# Reading a nanobody interface on UPF0250 protein IMCC3088_1564, change by change

The target is UPF0250 protein IMCC3088_1564, from Pseudomonadota; the sequence shown may be one domain of it.

Target sequence: MSQPEPPKIEFPCDYPVKILGRQCDHFETTIFEIVETHAPGFDRAQISRKVSREGTFCSLTITITATGEPQLAAMHQALMDSGLVNMVI

Starting nanobody sequence: EVQLVESGGGLVQPGGSLRLSCAASGFTIEGYAIAWFRQAPGKEREGVSGIVAFDGPTYYADSVKGRFTISSDNAKNTVYLQMNSLRPEDTAVYYCARVNSFRYWDLSTSGVDYWGKGTLVTVSS

A model of the two together, with the target as the first chain:
Amino acid sequence: MSQPEPPKIEFPCDYPVKILGRQCDHFETTIFEIVETHAPGFDRAQISRKVSREGTFCSLTITITATGEPQLAAMHQALMDSGLVNMVI
Amino acid sequence: EVQLVESGGGLVQPGGSLRLSCAASGFTIEGYAIAWFRQAPGKEREGVSGIVAFDGPTYYADSVKGRFTISSDNAKNTVYLQMNSLRPEDTAVYYCARVNSFRYWDLSTSGVDYWGKGTLVTVSS
Repeated sequence: MSQPEPPKIEFPCDYPVKILGRQCDHFETTIFEIVETHAPGFDRAQISRKVSREGTFCSLTITITATGEPQLAAMHQALMDSGLVNMVI
Repeated sequence: EVQLVESGGGLVQPGGSLRLSCAASGFTIEGYAIAWFRQAPGKEREGVSGIVAFDGPTYYADSVKGRFTISSDNAKNTVYLQMNSLRPEDTAVYYCARVNSFRYWDLSTSGVDYWGKGTLVTVSS
């Protein structure tokens, strides 16, 4: 089904964003700057971070306060445009 | 060059099983999300199942939950779709896809950056 009705999300809400990309020294710093721009004030102490067994990939899960679809769409685009991110969930 | 090559399609009776394979080359599946889509004659391509190969979250369309299982073998750079309890309604060309945007609940085609060629599954008496 190519165009199902999207799930209802009541904004504002806590939204766990998962960001996956290649591990590098500035990966986290770059991602945090982008997320702060689009969702100011997220709690950096509560970020979940995973690195693949061989150290090639890094996954960050950041819970933000989502205020609407335009915010999420803009943030997803900025993350993809960084050149460091393979996927945003 | 990024390629996704599906195999394992064929003709099967209702209630039967098939296992589809998606062999990836030109990238490492562990760094991405891989999904299966399908397109029946006269219908739009629809999401079936998806996996984040790195850390394992999986997604299934409601119509296939409990019958289909997606998995990956990262050492072989391959994703599988085990299809059990097949019904005539499952008849379609099945496509493997690499997904770069996989937002909440939605296995839409808008997040696909590479498609495989497809493999035909026919469920018929």

Nothing described here has been made or tested in a laboratory: the structures and the effects on binding are all computed predictions. Residues are numbered sequentially along each chain as shown, not by an antibody numbering scheme.

1. What happens if a positively charged side chain is placed at the tip of CDR1, with G31K? In the starting nanobody, which is the first parent sequence, Gly31 uses its backbone to hydrogen-bond with the target's Asn86. The replacement is predicted to impair binding, so Gly31 stays. The model finds no reliable placement for Lys31, so its contacts cannot explain the result. One possible reason is that lysine brings a charge with no clear partner here.

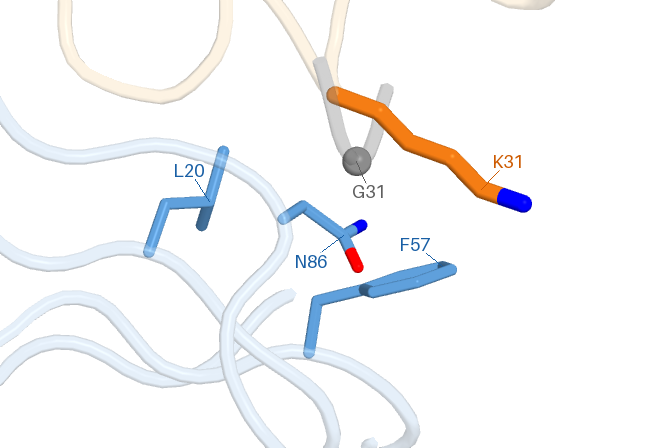
Close-up of G31K with target residues Leu20, Phe57 and Asn86; the old side chain is gray, the new one orange and the target's residues blue. Throughout, dashed lines are the polar contacts of just the one model drawn; a bond that most other predictions lack is treated as absent in the text.

2. Can the binder do with less polar character in CDR1 and CDR2? This variant combines Y32R, D55A and Y59L. In the parent sequence, Tyr32 rests against the target's Asn86, Asp55 forms a salt bridge with its Lys18, and Tyr59 only grazes its Ile89. The modelled interface deteriorates, and the parent sequence is kept. None of the three new residues settles into a trustworthy position. Alanine cannot pair with Lys18, which may contribute, but the three effects cannot be separated.

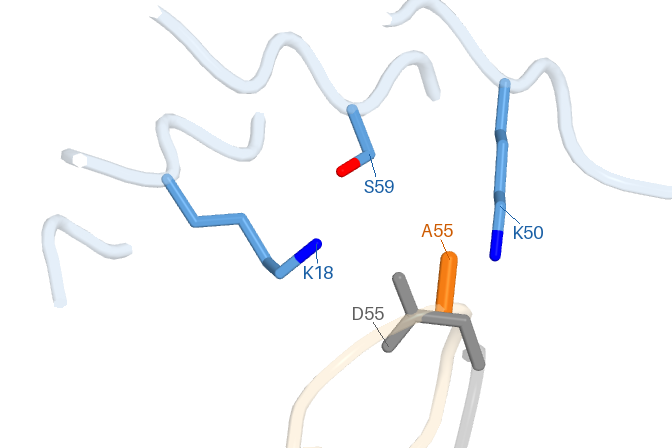
Close-up of D55A with target residues Lys18, Lys50 and Ser59.

3. Does a small trim at the start of CDR3 matter? V99A shortens a binder side chain that makes only slight contact with the target's Met87. Predicted binding is essentially unchanged, and Val99 remains in the parent sequence. Ala99 lies lightly against Asn86 and Met87 of the target. Since the valine made so little contact to begin with, there was probably little to lose.

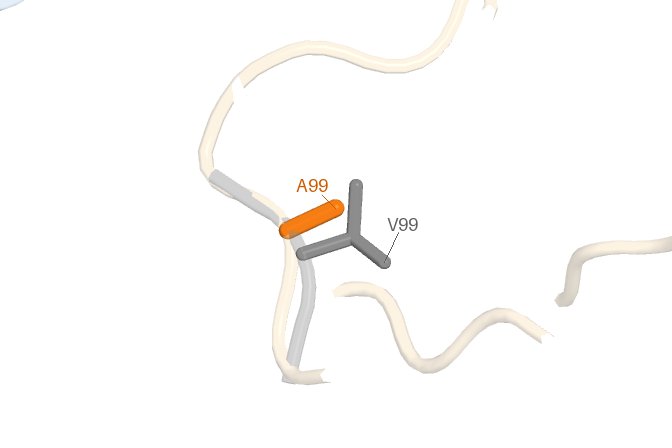
Close-up of V99A, where no target residue is close enough to be drawn.

4. What if three contact positions receive small polar residues? The replacements are E30S and G31N in CDR1 and N100S in CDR3. Before the change, Glu30 lies against the target's Phe57, Gly31 makes its backbone hydrogen bond to Asn86, and Asn100 sits against Met80. The calculation disfavors the variant, and the parent sequence carries on unaltered. The new residues have no dependable modelled positions. Serine is smaller than either residue it replaces, so lost contact is a plausible cause, though no single replacement can be blamed.

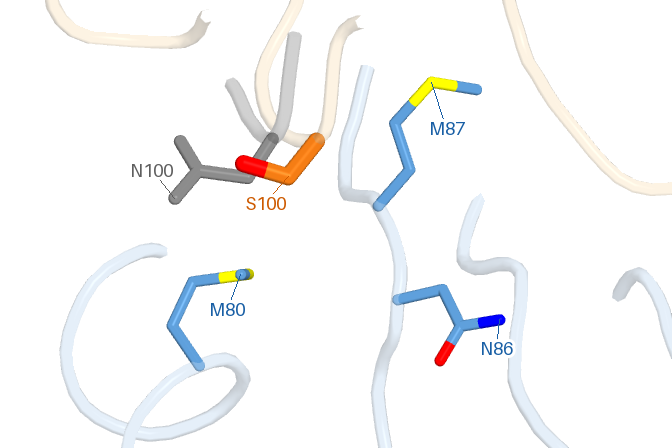
Close-up of N100S with target residues Met80, Asn86 and Met87.

5. Could CDR1 and CDR2 be reworked together, using G31R, Y32F and F54M? Gly31 and Tyr32 both meet the target's Asn86, the first through its backbone. Phe54 has the broadest contact surface in the parent sequence, touching Leu20, Lys50, Val51, Ser52, Phe57, Cys58 and Ser59 of the target. Predicted binding is strongly reduced, and all three original residues are retained. The model is unsure where the new side chains go, so the contacts leave the cause open. Methionine does lack the aromatic ring of Phe54, but two other residues changed as well.

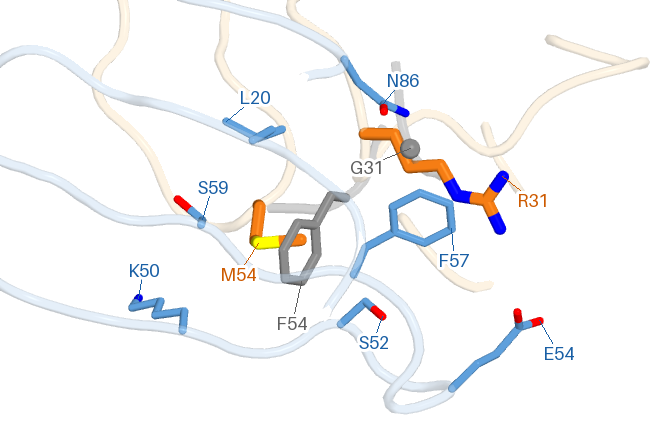
Close-up of F54M and G31R with target residues Leu20, Lys50, Ser52, Glu54, Phe57, Ser59 and Asn86.

6. Would more aromatic surface in CDR1 help, if a tryptophan is given up in CDR3? Here E30Y and G31Y are combined with W105T. Glu30 touches the target's Phe57, Gly31 bonds to Asn86 through its backbone, and Trp105 makes a slight contact with Pro7. The trio is predicted to impair binding and is not carried forward. No firm arrangement emerges for the new residues. Threonine offers far less surface than tryptophan, which may count against the variant, but the tyrosines could be responsible too.

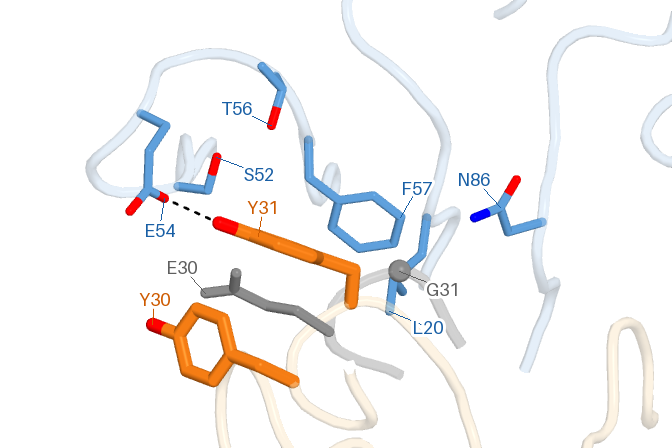
Close-up of G31Y and E30Y with target residues Leu20, Ser52, Glu54, Thr56, Phe57 and Asn86.

7. How much depends on the negative charge at position 55? D55S takes away the CDR2 aspartate that forms a salt bridge with the target's Lys18. Predicted binding is about the same, and Asp55 stays in the parent sequence. Ser55 makes only a faint contact with Lys50, and a hydrogen bond between the binder's Tyr104 and the target's Glu69 disappears as well. The calculation appears to give this salt bridge little net weight, perhaps because freeing the charges from water offsets much of the gain from pairing them.

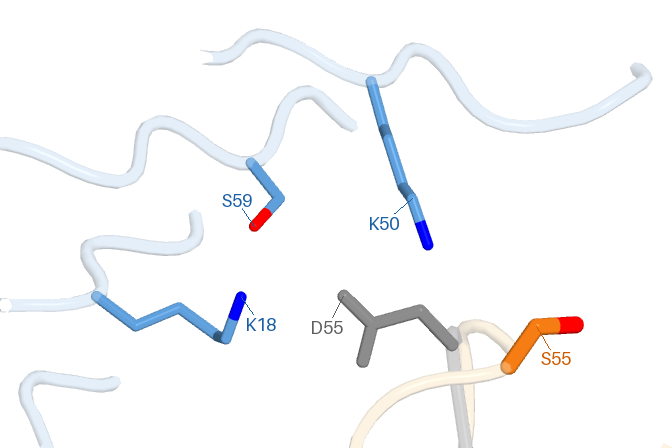
Close-up of D55S with target residues Lys18, Lys50 and Ser59.

8. What does tyrosine do at position 31 when it is the only change? G31Y again starts from a glycine whose backbone hydrogen-bonds with the target's Asn86. The calculation scores the two versions about equally, so glycine is kept. Tyr31 retains the backbone bond and adds contact with Phe57, while the binder shifts in the model. Thr28 and Glu30 lose their own contacts with Phe57. The new aromatic contact therefore seems to replace existing ones more than it adds to them.

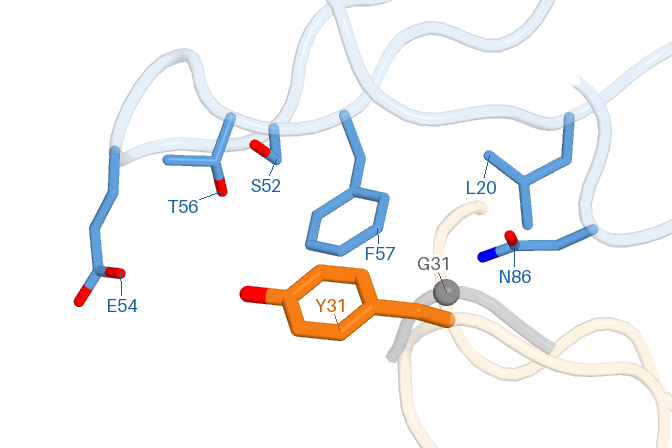
Close-up of G31Y with target residues Leu20, Ser52, Glu54, Thr56, Phe57 and Asn86.

9. Is asparagine, similar in shape to aspartate but uncharged, a workable substitute at position 55? D55N removes the salt bridge with the target's Lys18. The modelled interface neither improves nor deteriorates noticeably, and Asp55 is retained. Asn55 meets Lys50 only lightly. Nearby, the binder's Pro57 moves against Lys18 and Trp105 against Ile9, while Tyr104 loses its contacts with Ile9 and Glu69. These gains and losses may roughly cancel.

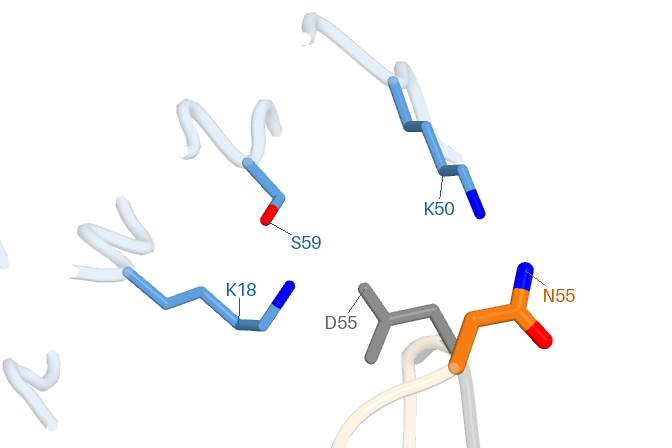
Close-up of D55N with target residues Lys18, Lys50 and Ser59.

10. Does the large aromatic contact in CDR2 have to be aromatic? F54L replaces the phenylalanine that spans Leu20, Lys50, Val51, Ser52, Phe57, Cys58 and Ser59 of the target. The modelled interface improves, and Leu54 enters the parent sequence. Leucine touches fewer residues, namely Leu20, Ser52 and Ser59, while the binder's Asp55 gains a hydrogen bond to Ser59. A smaller greasy side chain may simply fit this patch with less crowding, although the contact list alone would not have foretold the gain.

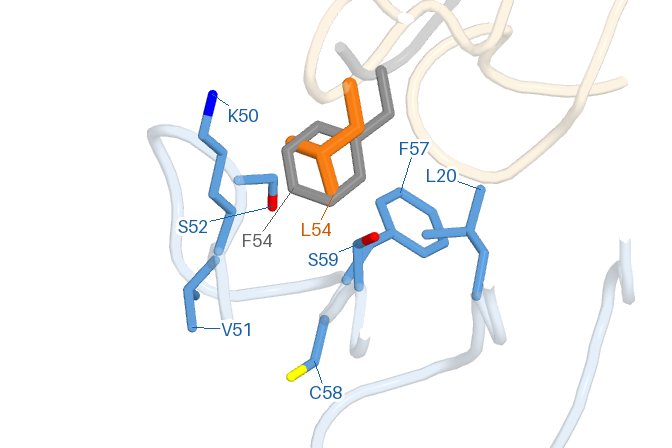
Close-up of F54L with target residues Leu20, Lys50, Val51, Ser52, Phe57, Cys58 and Ser59.

11. Can arginine stand in for tyrosine in CDR3? Y104R changes a residue that, in the parent sequence with Leu54, lies against Ile9, Tyr15 and Pro16 of the target. Predicted binding barely moves, and Tyr104 is kept. Arg104 still covers Ile9 and Tyr15 but gives up Pro16. Arginine's long side chain can lie along an aromatic ring much as tyrosine can, which may explain the near tie.

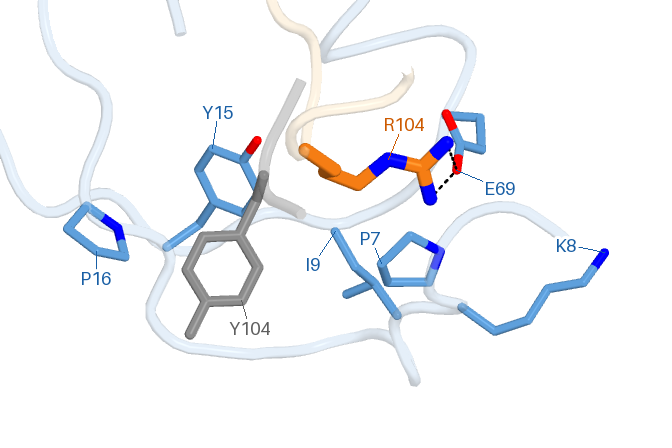
Close-up of Y104R with target residues Pro7, Lys8, Ile9, Tyr15, Pro16 and Glu69.

12. What does Tyr32 contribute on its own? Y32L swaps this CDR1 residue, which rests against the target's Asn86, for a purely aliphatic one. The calculation disfavors the replacement heavily, and Tyr32 stays. Leu32 has no well-defined position in the model. Leucine has neither tyrosine's ring nor its polar hydroxyl group, and either could matter beside a polar asparagine.

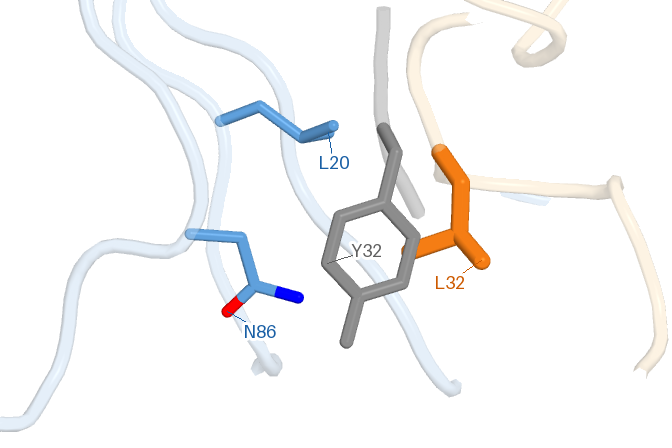
Close-up of Y32L with target residues Leu20 and Asn86.

13. What if an aromatic residue returns to position 54 while two tyrosines elsewhere are removed? The set is L54Y, Y59E and Y104L. Leu54 contacts Leu20, Ser52 and Ser59 of the target, Tyr59 lies on Ile89, and Tyr104 covers Ile9, Tyr15 and Pro16. Predicted binding falls sharply, and the parent sequence is left as it was. The model gives no secure position for any of the three. Glutamate would put a charge near hydrophobic Ile89, a plausible problem, but the set does not reveal which replacement does the harm.

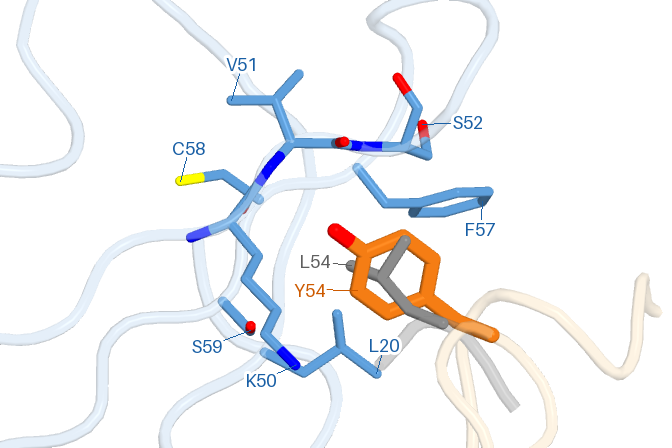
Close-up of L54Y with target residues Leu20, Lys50, Val51, Ser52, Phe57, Cys58 and Ser59.

14. Can CDR2 offer the target's Lys18 another negative charge? P57D replaces a proline that only brushes this lysine. The replacement is predicted to improve binding by a large margin, and Asp57 joins Leu54 in the parent sequence. Asp57 now lies against Lys18 and forms a salt bridge with it. Elsewhere, the binder's Arg103 reaches Leu72 and its Trp105 reaches Ile89, while Val52 loses Met87 and Asp55 loses its hydrogen bond to Ser59. The new pairing of opposite charges is the likeliest source of the gain.

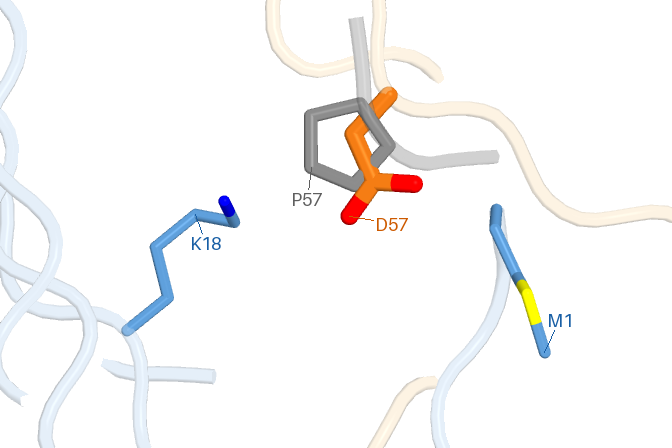
Close-up of P57D with target residues Met1 and Lys18.

15. Will close chemical relatives do at three positions? The variant carries Y32Q, D57N and S101T. Tyr32 touches the target's Asn86, Asp57 holds Lys18 by contact and salt bridge, and Ser101 in CDR3 hydrogen-bonds with His76. The modelled interface deteriorates badly, and the replacements are dropped. Gln32 only skims Leu20 and Asn86, Asn57 keeps contact with Lys18 without the salt bridge, and Thr101 sits against Met80 instead of bonding to His76. Losing the charge on Asp57 probably hurts, but its share cannot be isolated.

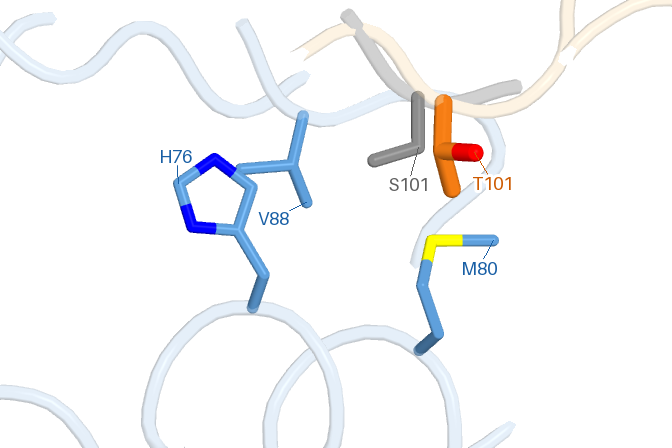
Close-up of S101T with target residues His76, Met80 and Val88.

16. Does arginine at position 104 behave differently now that Asp57 is present? Y104R is tried again, on a tyrosine that lies against the target's Tyr15 and hydrogen-bonds with it through its backbone. Predicted binding is again much the same, so Tyr104 remains. Arg104 contacts Tyr15, Pro16 and Ile89, and its side chain hydrogen-bonds to the backbone of Pro16. However, the backbone bond to Tyr15 is gone, and the arginine sits near Lys18, which is also positive. That repulsion may offset the added contact.

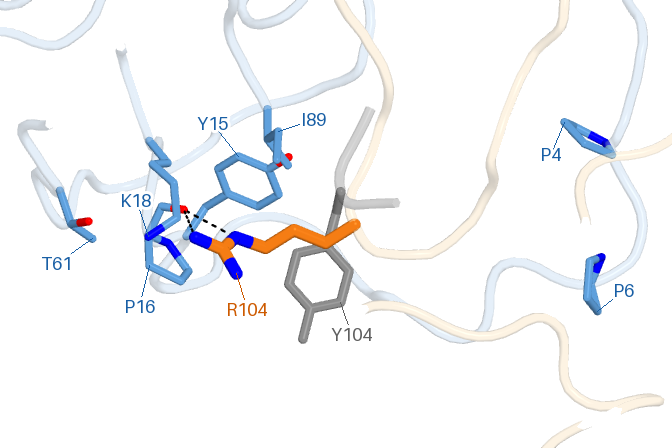
Close-up of Y104R with target residues Pro4, Pro6, Tyr15, Pro16, Lys18, Thr61 and Ile89.

17. What if the same arginine arrives with two other CDR3 changes, as N100T, Y104R and D106Y? Asn100 touches the target's Met80 and pairs backbone to backbone with Val88, Tyr104 meets Tyr15 as before, and Asp106 has no lasting contact with the target. The combination is favored by the calculation, and all three replacements enter the parent sequence. Thr100 preserves both of its predecessor's interactions. Arg104 keeps the backbone bond to Tyr15 and adds Pro16, despite the nearby Lys18, and Tyr106 lies against Pro6. Tyrosine's extra surface at 106 may help, but the gain belongs to the trio as tested.

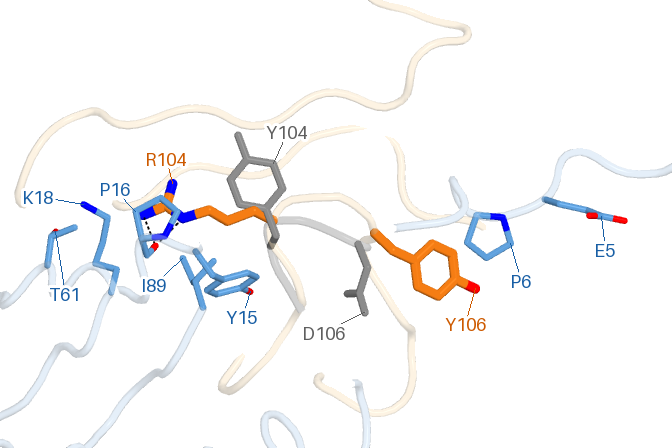
Close-up of Y104R and D106Y with target residues Glu5, Pro6, Tyr15, Pro16, Lys18, Thr61 and Ile89.

18. Can the middle of the interface be rebuilt with V52M, D55Q and F102T? Val52 touches Lys18 and Met87 of the target, Asp55 forms a salt bridge with Lys18 and contacts Lys50, and Phe102 pairs with Val88 through its backbone while lying on Ile89. Predicted binding is greatly reduced, and the parent sequence stands. Met52 actually reaches more of the target, adding Leu20 and Ile89, and Gln55 bonds to Ser59. Against that, the Asp55 salt bridge and the Phe102 backbone pairing are lost. Those losses may outweigh the new contacts, though the three changes cannot be ranked.

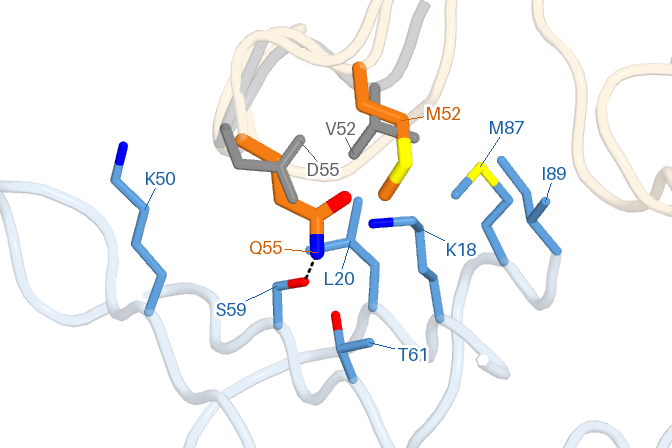
Close-up of V52M and D55Q with target residues Lys18, Leu20, Lys50, Ser59, Thr61, Met87 and Ile89.

19. How small can the side chain at position 54 become? L54A cuts back a leucine that touches Leu20, Lys50, Ser52, Phe57 and Ser59 of the target. The replacement is predicted to impair binding, and Leu54 is retained. Ala54 has only a slight contact with Leu20. Glu30 and Asp55 pick up some contacts of their own, but Thr100 loses Met80. Alanine is probably too small to cover the patch that leucine fills.

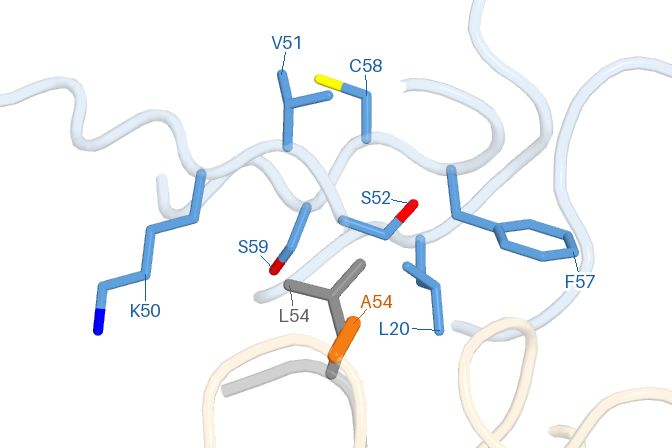
Close-up of L54A with target residues Leu20, Lys50, Val51, Ser52, Phe57, Cys58 and Ser59.

The best design overall is therefore the parent sequence that emerged from the seventeenth variant. It carries F54L, P57D, N100T, Y104R and D106Y, and its predicted binding is far better than that of the starting nanobody.

Final nanobody sequence: EVQLVESGGGLVQPGGSLRLSCAASGFTIEGYAIAWFRQAPGKEREGVSGIVALDGDTYYADSVKGRFTISSDNAKNTVYLQMNSLRPEDTAVYYCARVTSFRRWYLSTSGVDYWGKGTLVTVSS

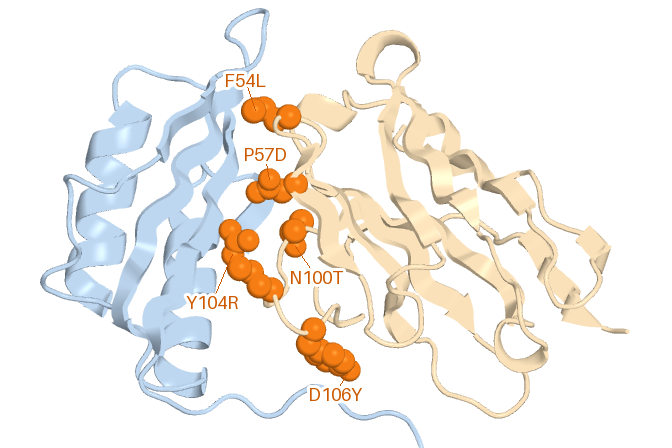
The whole final complex, with the target in pale blue, the binder in pale orange and the side chains that differ from the start as orange spheres.

## What this target wants from a binder

The predictions favor a medium-sized hydrophobic residue at binder position 54, facing the target's Leu20, Ser52 and Phe57. Leucine does better than phenylalanine, and alanine is too small. Methionine and tyrosine appear only in unsuccessful combinations, so their own effects remain uncertain.

Near the target's Lys18, a negative charge at position 57 gives the clearest gain. Asp55 also pairs with this lysine, yet serine and asparagine are tolerated there, at least before Asp57 is present. A positive charge nearby is best added with care: Arg104 is neutral alone and useful only within a trio.

In CDR1, the predictions favor keeping Tyr32 beside the target's Asn86. Leucine is costly there, and every combination that replaces this tyrosine also does worse. At position 31, glycine and tyrosine are equivalent, while lysine is unfavorable.

In CDR3, the backbones of residues 100 and 102 pair with the target's Val88, Arg103 forms a salt bridge with Glu69, and Trp105 covers a largely hydrophobic patch that includes Ile9 and Phe11. Arg103 was never varied, and Phe102 and Trp105 were changed only in losing combinations, so keeping them is the cautious choice. Thr100 and Tyr106 are supported only as part of the trio with Arg104.